Mutations of a minibinder against ribosome maturation factor RimM

The starting design is an 87-residue minibinder that rests its third and fourth helices and its C-terminal loop against RimM from Rhizorhabdus wittichii. All structures and binding outcomes here come from computation, not experiment.

Target sequence: MSSDRPIVLAAIIGAHGLQGEVRLKLFTEDMGAYRTLDGAGRSFTLKTIRPGPNGAVARFAEIGDRNAAEALRGTELSVPRSALPPLAPGEYYHVDLIGLPCLVDGAPVGVAAMVEDFGAGDVLEIEKPDGKRFMVPVAKAVTIEPDRLLIDPEFVE

Starting design: MSEEEVERLIRELLREVERGNVDRMIEILRRVDPEHRSRVIYAGVDEILRLKKFDLFNRFFYRIDEELDPGRGGAFYVRPPRPREGR

Here is the predicted structure of the unmutated complex.
């Protein structure tokens, strides 16, 4: 089963000023490209956004004063996956790899559990059927296909 | 931290990669100023992979994740699209 799952782009970390602006922790570089976001079972319309300390300061049409802004502290703001910008050839989003089956020479070895850049390029963490995990370097070990990840046998024992 | 110090820490790290000593590798990373840490990690990873020490690769990154906590926010991160090669 699958659906157009929500992708969290920001979290409200508090009120900014008295007129309903909020401070945001951002999980994307292009937050301003999104007009409507979902959070706490509601819809929020982004009016303005600008850089600020520790993230950004934004105004949403639905948040009119400081009390309303503060009540939303901790709210995660998301868009459906289909709203993310299209990828160029050879590009991938980390979120698209999570959950994909991983195969070595056509045989399943596990499921993609996490993708992270620890400072030296992306690393894919694979969870085996027994629940144990191991990591491989994405650039050197992983061929990305739309519905599966092909893992170079050299990087698997 | 000076370029000379960074280069010295890289050389120390590469020696510990050869020895397979993860504890020492992590100790070295703790001495690297955060702004240079990615460069030092990259040098170490490059050597680990050149030597085909894939078990060491795994131990190193699990220790980095556990001990140097990168400070991730929210449930997951939406990063910009990544090229498959040439990080």
């Amino acid at each position: 089963m699958s659906s157009d799952r929500p992708i969290v782009l920001a979290a409200i970390i508090g009120a900014h000023g008295l007129q309903g602006e909020v401070r945001l922790k951002l999980f994307t570089e292009d937050m301003g490209a999104y007009r409507t976001l979902d959070g706490a079972g509601r819809s929020f319309t982004l009016k303005t956004i600008r850089p600020g300390p520790n993230g950004a300061v934004a105004r949403f049409a639905e948040i009119g004063d400081r009390n309303a802004a503060e009540a939303l502290r901790g709210t995660e703001l998301s868009v459906p996956r289909s709203a993310l910008p299209p990828l160029a050839p050879g590009e991938y989003y980390h979120v698209d790899l999570i959950g994909l089956p991983c195969l070595v020479d056509g045989a399943p070895v596990g499921v993609a559990a996490m993708v992270e850049d620890f400072g030296a390029g992306d690393v894919l963490e694979i969870e085996k059927p027994d629940g144990k995990r191991f990591m491989v370097p994405v650039a050197k070990a992983v061929t990305i296909e739309p519905d599966r990840l092909l893992i170079d046998p050299e990087f698997v024992e | 931290m000076s370029e000379e110090e960074v280069e010295r820490l890289i050389r120390e790290l590469l020696r510990e990669v050869e020895r397979g000593n993860v504890d020492r590798m992590i100790e070295i990373l703790r001495r690297v100023d955060p702004e240079h840490r990615s460069r030092v990690i990259y040098a170490g990873v490059d050597e680990i992979l050149r030597l085909k020490k894939f078990d060491l690769f795994n131990r190193f990154f699990y220790r980095i994740d556990e001990e140097l906590d990168p400070g991730r926010g929210g449930a997951f991160y939406v990063r910009p699209p990544r090229p498959r090669e040439g990080r």

Helix 3 lies against RimM G119, A120 and P137. Helix 4 presents F57, F61 and Y62 to a largely hydrophobic surface that includes target F118, V123 and M135, and the loop runs on toward target F27 and Y92. Target residues are always marked as such; all others belong to the binder.

1. The first variant combines Y77Q and P81R, replacing a tyrosine that touches target F27 and a proline set against target L87, E91 and Y93. It ranks higher than the start and becomes the running best. Q77 forms a backbone hydrogen bond with target F27, while R81 hydrogen-bonds to target H94 and the Y92 backbone and forms salt bridges with target D117 and D122. That acidic pair, initially engaged by R82, plausibly suits R81, although neither mutation is tested alone.

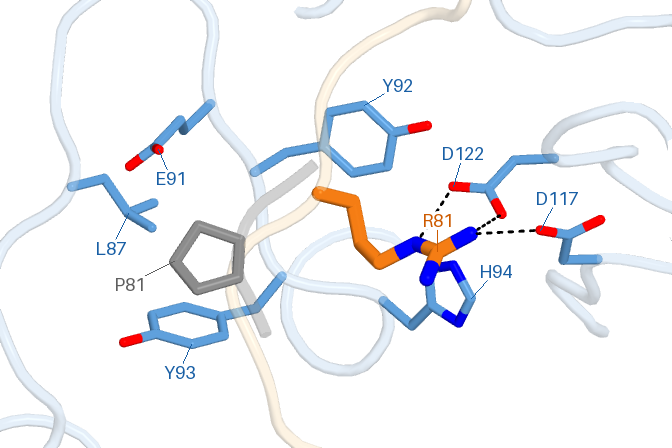
P81R near target Y92, H94, D117 and D122, with the old side chain gray, the new one orange and target residues blue. Each close-up shows one of several predicted models, with close polar atoms joined by dashes; a bond that most other predictions lack is treated as absent in the text.

2. Y62S shortens a helix 4 residue that hydrogen-bonds to target E125 and leans on target M135. The variant is predicted to bind far more weakly, and no reliable pose emerges. Serine is probably too short to supply either interaction.

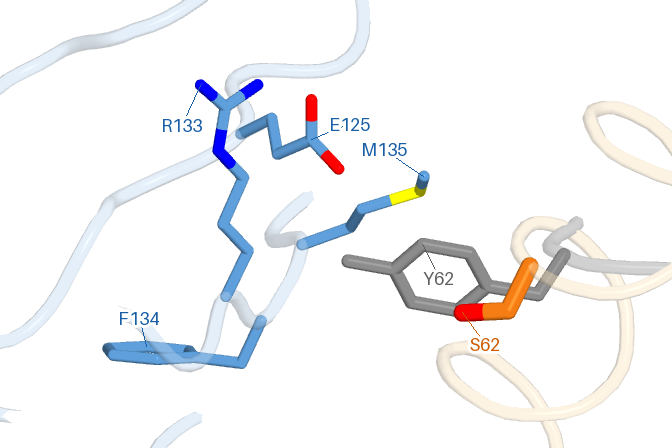
Y62S beside target E125, R133, F134 and M135.

3. R79Q removes the charge from a loop residue touching target E29. The ranking is essentially unchanged, and R79 stays. Glutamine only grazes target E29, Y92 and Y93, and the Q77 backbone bond moves from target F27 to V95, suggesting that the loop can rearrange at little cost.

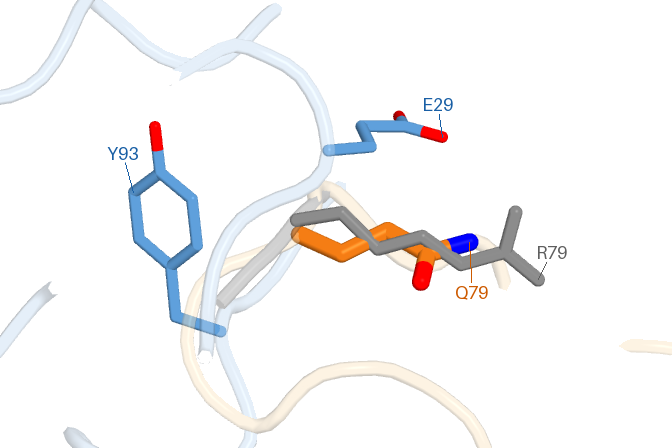
R79Q with target E29 and Y93.

4. K52, in the loop between helices 3 and 4, forms a salt bridge with target E154. K52N ranks far lower. The binder cannot be placed with confidence, perhaps because the short, neutral asparagine cannot maintain the charge pair.

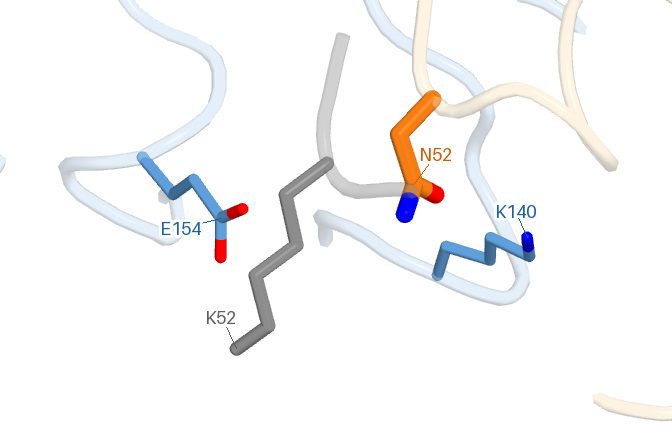
K52N near target K140 and E154.

5. N58M replaces a helix 4 asparagine bonded to the backbone of target M135, while R81P removes the arginine paired with target D117 and D122. Together they are predicted to be strongly deleterious. No dependable pose results; lost polar interactions at either site could be responsible.

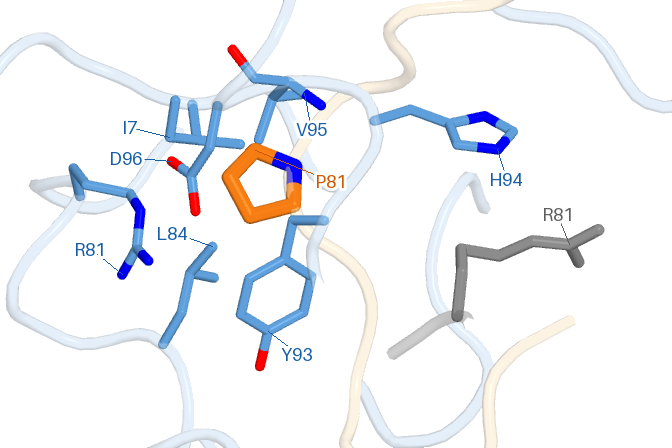
R81P laid onto the earlier design's pose, near target L84, Y93, H94 and V95.

6. K52E reverses the charge that faces target E154. This variant is far inferior by the score, and its placement is uncertain. Repulsion may contribute, but neutral asparagine also fares badly, so the lost lysine salt bridge is the simpler explanation.

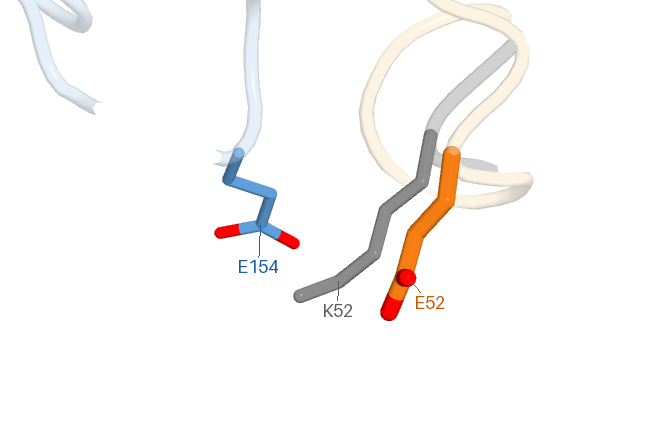
K52E opposite target E154.

7. V45E alters a helix 3 residue that just reaches target A120, and R81I replaces the partner of target D117 and D122. Predicted binding is much weaker, with no well-defined pose. Both mutations make the binder more negative against an acidic surface, a possible cause that cannot be assigned to either one.

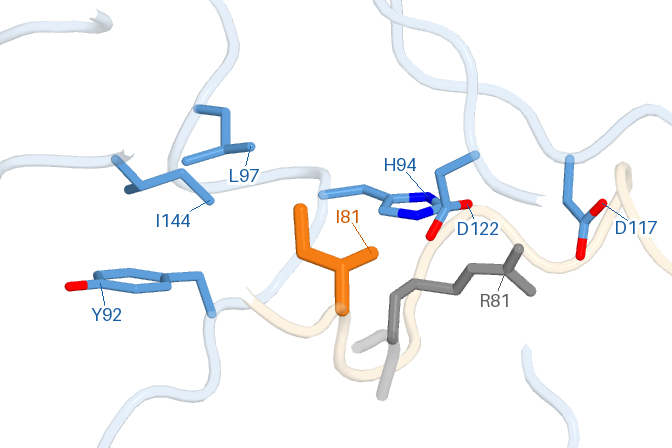
R81I among target Y92, H94, D117 and D122.

8. F57L changes a helix 4 ring nestled against target V123, M135, V136 and P137. The variant ranks lower. Of these, leucine reaches only target P137, which suggests that hydrophobicity is insufficient without the size and shape to fill the site.

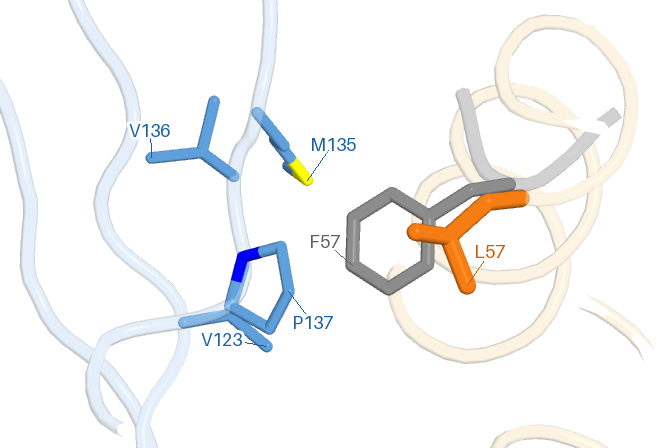
F57L against target V123, M135, V136 and P137.

9. Y42R replaces a helix 3 tyrosine resting on target A120. The mutation is predicted to be beneficial and joins the running best. Arginine keeps the same contact and adds no salt bridge, so direct contacts do not explain the gain. Longer-range attraction to the acidic target is one possibility.

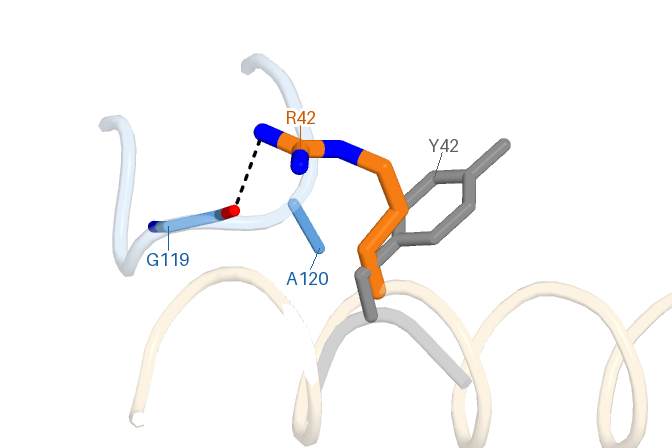
Y42R beside target G119 and A120.

10. Y62L replaces the tyrosine contacting target E125, F134 and M135, and D69Y enlarges a loop residue that skims target F118. The pair is inferior by the score. Y69 now lies against target F118, but L62 retains only target M135. As with serine, losing the ring and its hydrogen bond to target E125 is a likely cost, though D69Y may contribute.

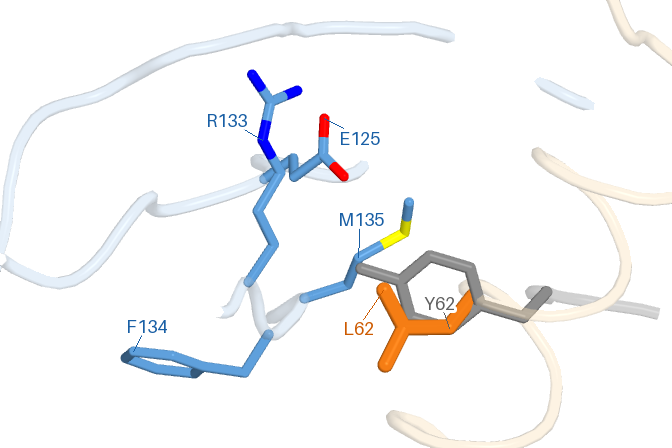
Y62L with target E125, R133, F134 and M135.

11. D65R reverses the charge of a helix 4 residue touching target F118. The variant is predicted to bind more tightly and becomes the running best. Arginine preserves that contact and adds a salt bridge to target E125. Its long chain and positive tip appear well suited to a hydrophobic patch with an acidic rim.

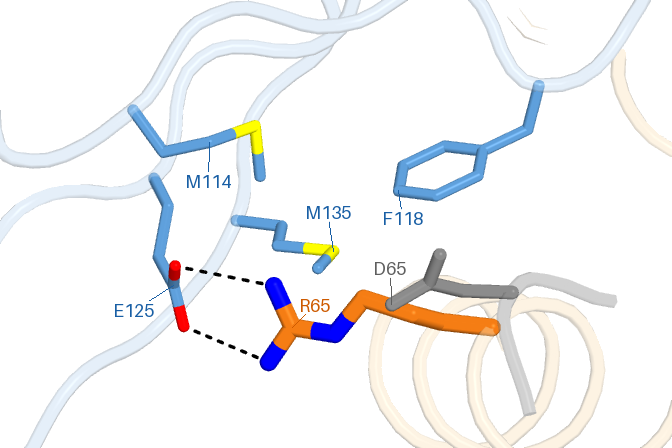
D65R near target M114, F118, E125 and M135.

12. N58V removes the amide bonded to the target M135 backbone, and R65H replaces the arginine paired with target E125. The result ranks far lower. V58 touches target M135 and H65 touches target F118, but both polar interactions disappear. Valine's side chain cannot hydrogen-bond, and histidine is shorter than arginine and mostly neutral, so either change could account for the drop.

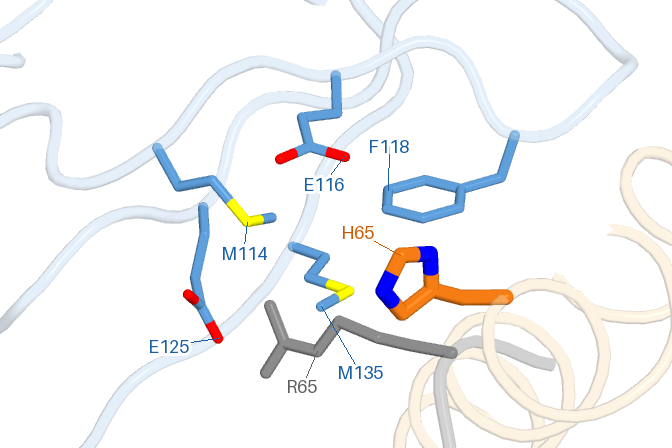
R65H near target E116, F118 and E125.

13. Q77Y restores tyrosine where glutamine bonds to target F27 through the backbone, and R79E reverses a charge now paired with target E29. This variant is superior by the score, and both mutations are carried forward. Y77 settles on target H94, while E79 meets target T28 and hydrogen-bonds to the target E29 backbone despite the like charges. R65 gains a salt bridge to target E116, and the R72 and G74 backbones bond to target D117 and H94, respectively. The benefit may therefore come from a reseated loop.

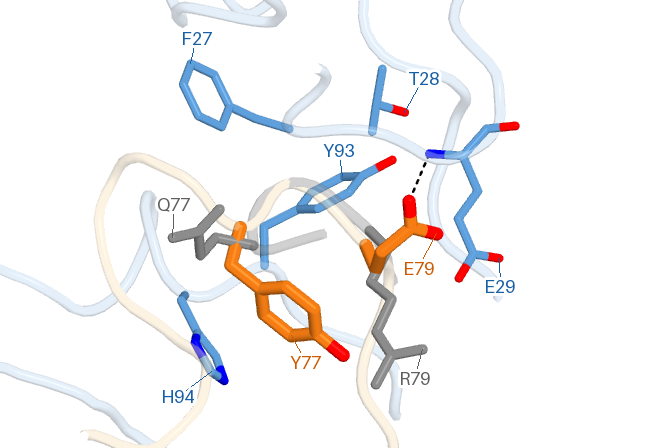
R79E and Q77Y with target F27, T28, E29, Y93 and H94.

14. Y62Q replaces the tyrosine on target E125 and M135, and G74I adds a side chain where the loop backbone bonds to target H94 and V115. The combination is predicted to be strongly deleterious. Q62 scarcely reaches the tyrosine's partners, I74 makes no stable contact, and R72 loses its backbone bond. The missing ring and a loop conformation that needs glycine could both matter.

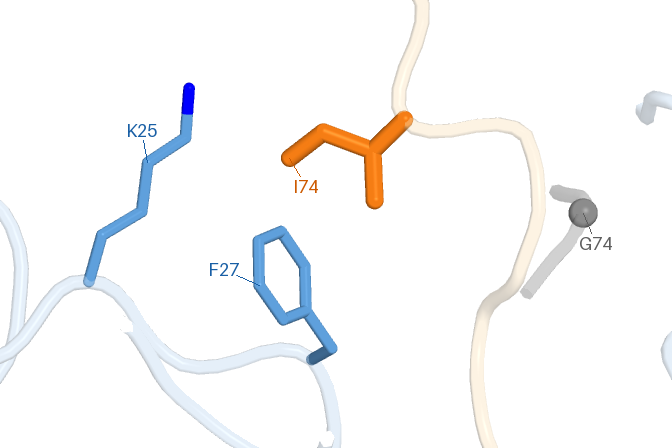
G74I near target K25 and F27, with the old binder laid onto the new pose.

15. F61K puts a charge in place of a ring lying on target F118 and V123, while R82V changes a residue now only brushing target G90, E91 and Y92. The variant ranks far lower. K61 keeps the ring's partners and bonds to the target G119 backbone, and V82 touches target E91. Burying lysine in a hydrophobic patch is the likelier penalty, though it is not isolated.

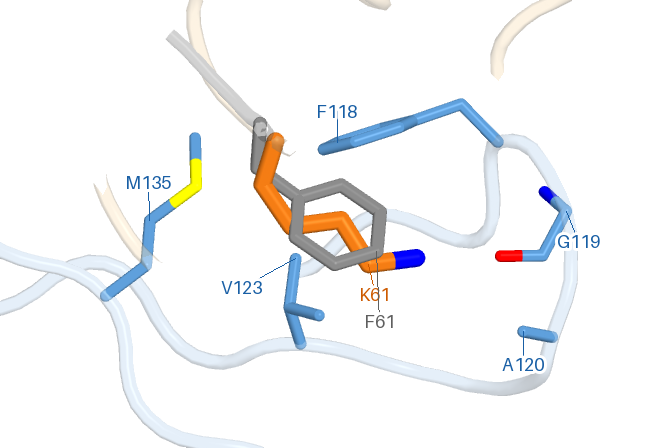
F61K among target F118, G119, V123 and M135.

16. P70G and A75S alter loop residues in glancing contact, the first with target E116 and F118 and the second with target V8, V95 and I98. They are predicted to be neutral and are not kept. Both new residues remain peripheral, which probably explains the tolerance.

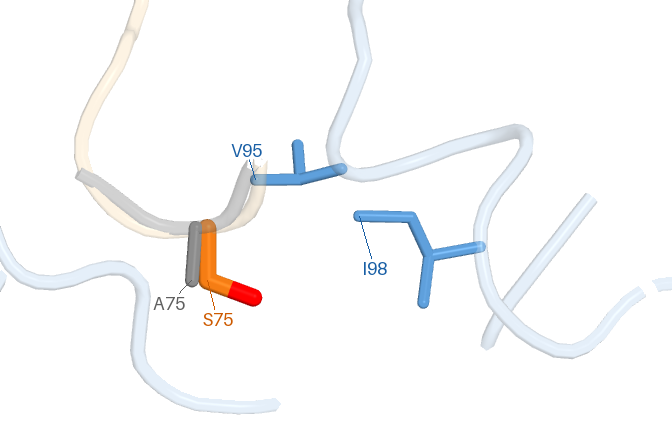
A75S beside target V95 and I98.

17. F76T removes a ring from target V8 and F27, and R81V removes the charge facing target D117 and D122. The variant is predicted to bind more weakly. T76 shifts to target H94 and V95, while V81 keeps the backbone bond to target Y92 but loses the salt bridges. Either the lost aromatic packing or the lost charge pairing may be responsible.

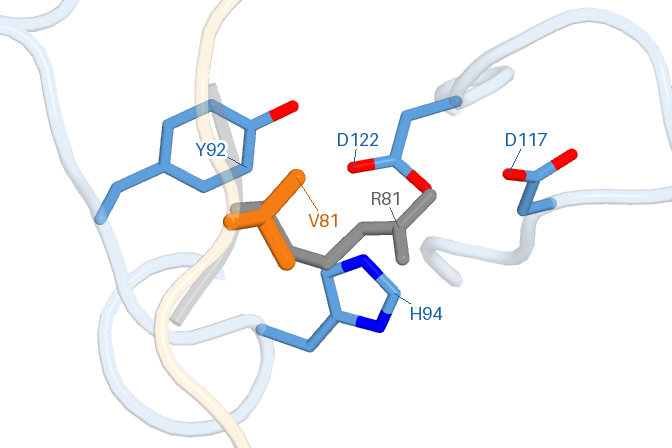
R81V with target Y92, H94, D117 and D122.

18. P70W places a large ring where proline lightly touches target E116 and F118. It ranks level with the running best, and proline stays. Tryptophan lies on target F118 and hydrogen-bonds to its backbone, but these added contacts bring no evident benefit.

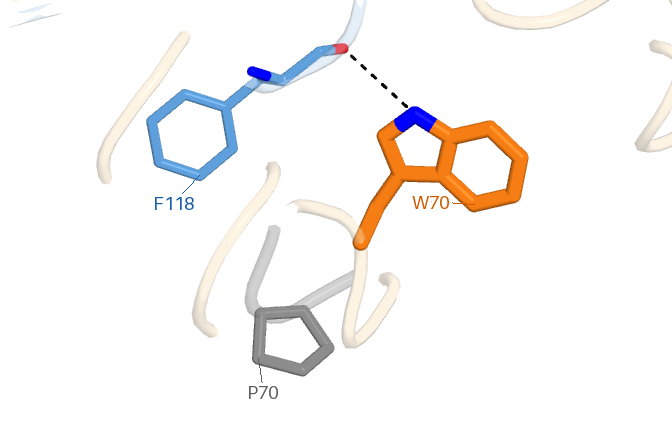
P70W beside target F118.

The best design overall is variant 13, which ranks far higher than the start and has a confidently predicted interface. It carries Y42R, D65R, R79E and P81R, with position 77 back at tyrosine.

Final design: MSEEEVERLIRELLREVERGNVDRMIEILRRVDPEHRSRVIRAGVDEILRLKKFDLFNRFFYRIREELDPGRGGAFYVEPRRPREGR

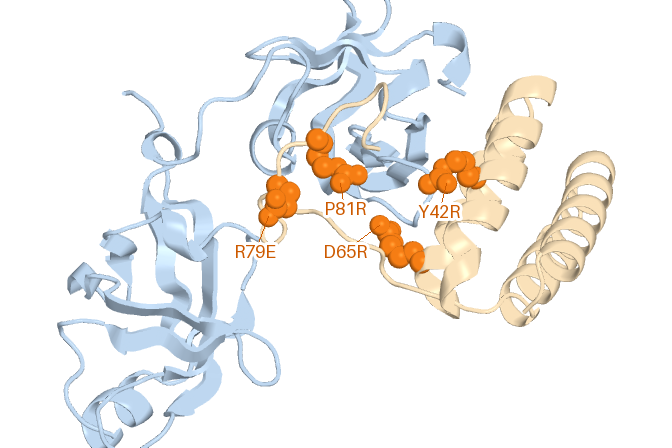
The final complex, with the target pale blue, the binder pale orange and side chains that differ from the start as orange spheres.

The predictions favor an aromatic face on helix 4, with F57 against target V123 and M135 to P137, F61 on target F118, and Y62 spanning target M135 and E125. N58 adds a hydrogen bond to the target backbone, although it is only changed alongside other residues. Around this core, they favor long, positive side chains: K52 for target E154, R65 for target E116 and E125, R42 near target A120 and, on evidence from paired mutations, R81 for target D117 and D122.

In the C-terminal loop, the favored arrangement has G74, F76, Y77 and E79, and backbone hydrogen bonding appears to matter more than charge matching at position 79. Positions 70 and 75 tolerate the changes tried without gaining from them. The predictions argue against shrinking the core aromatics or removing the lysine at 52, and more tentatively against burying a charge at 61 or adding bulk at 74.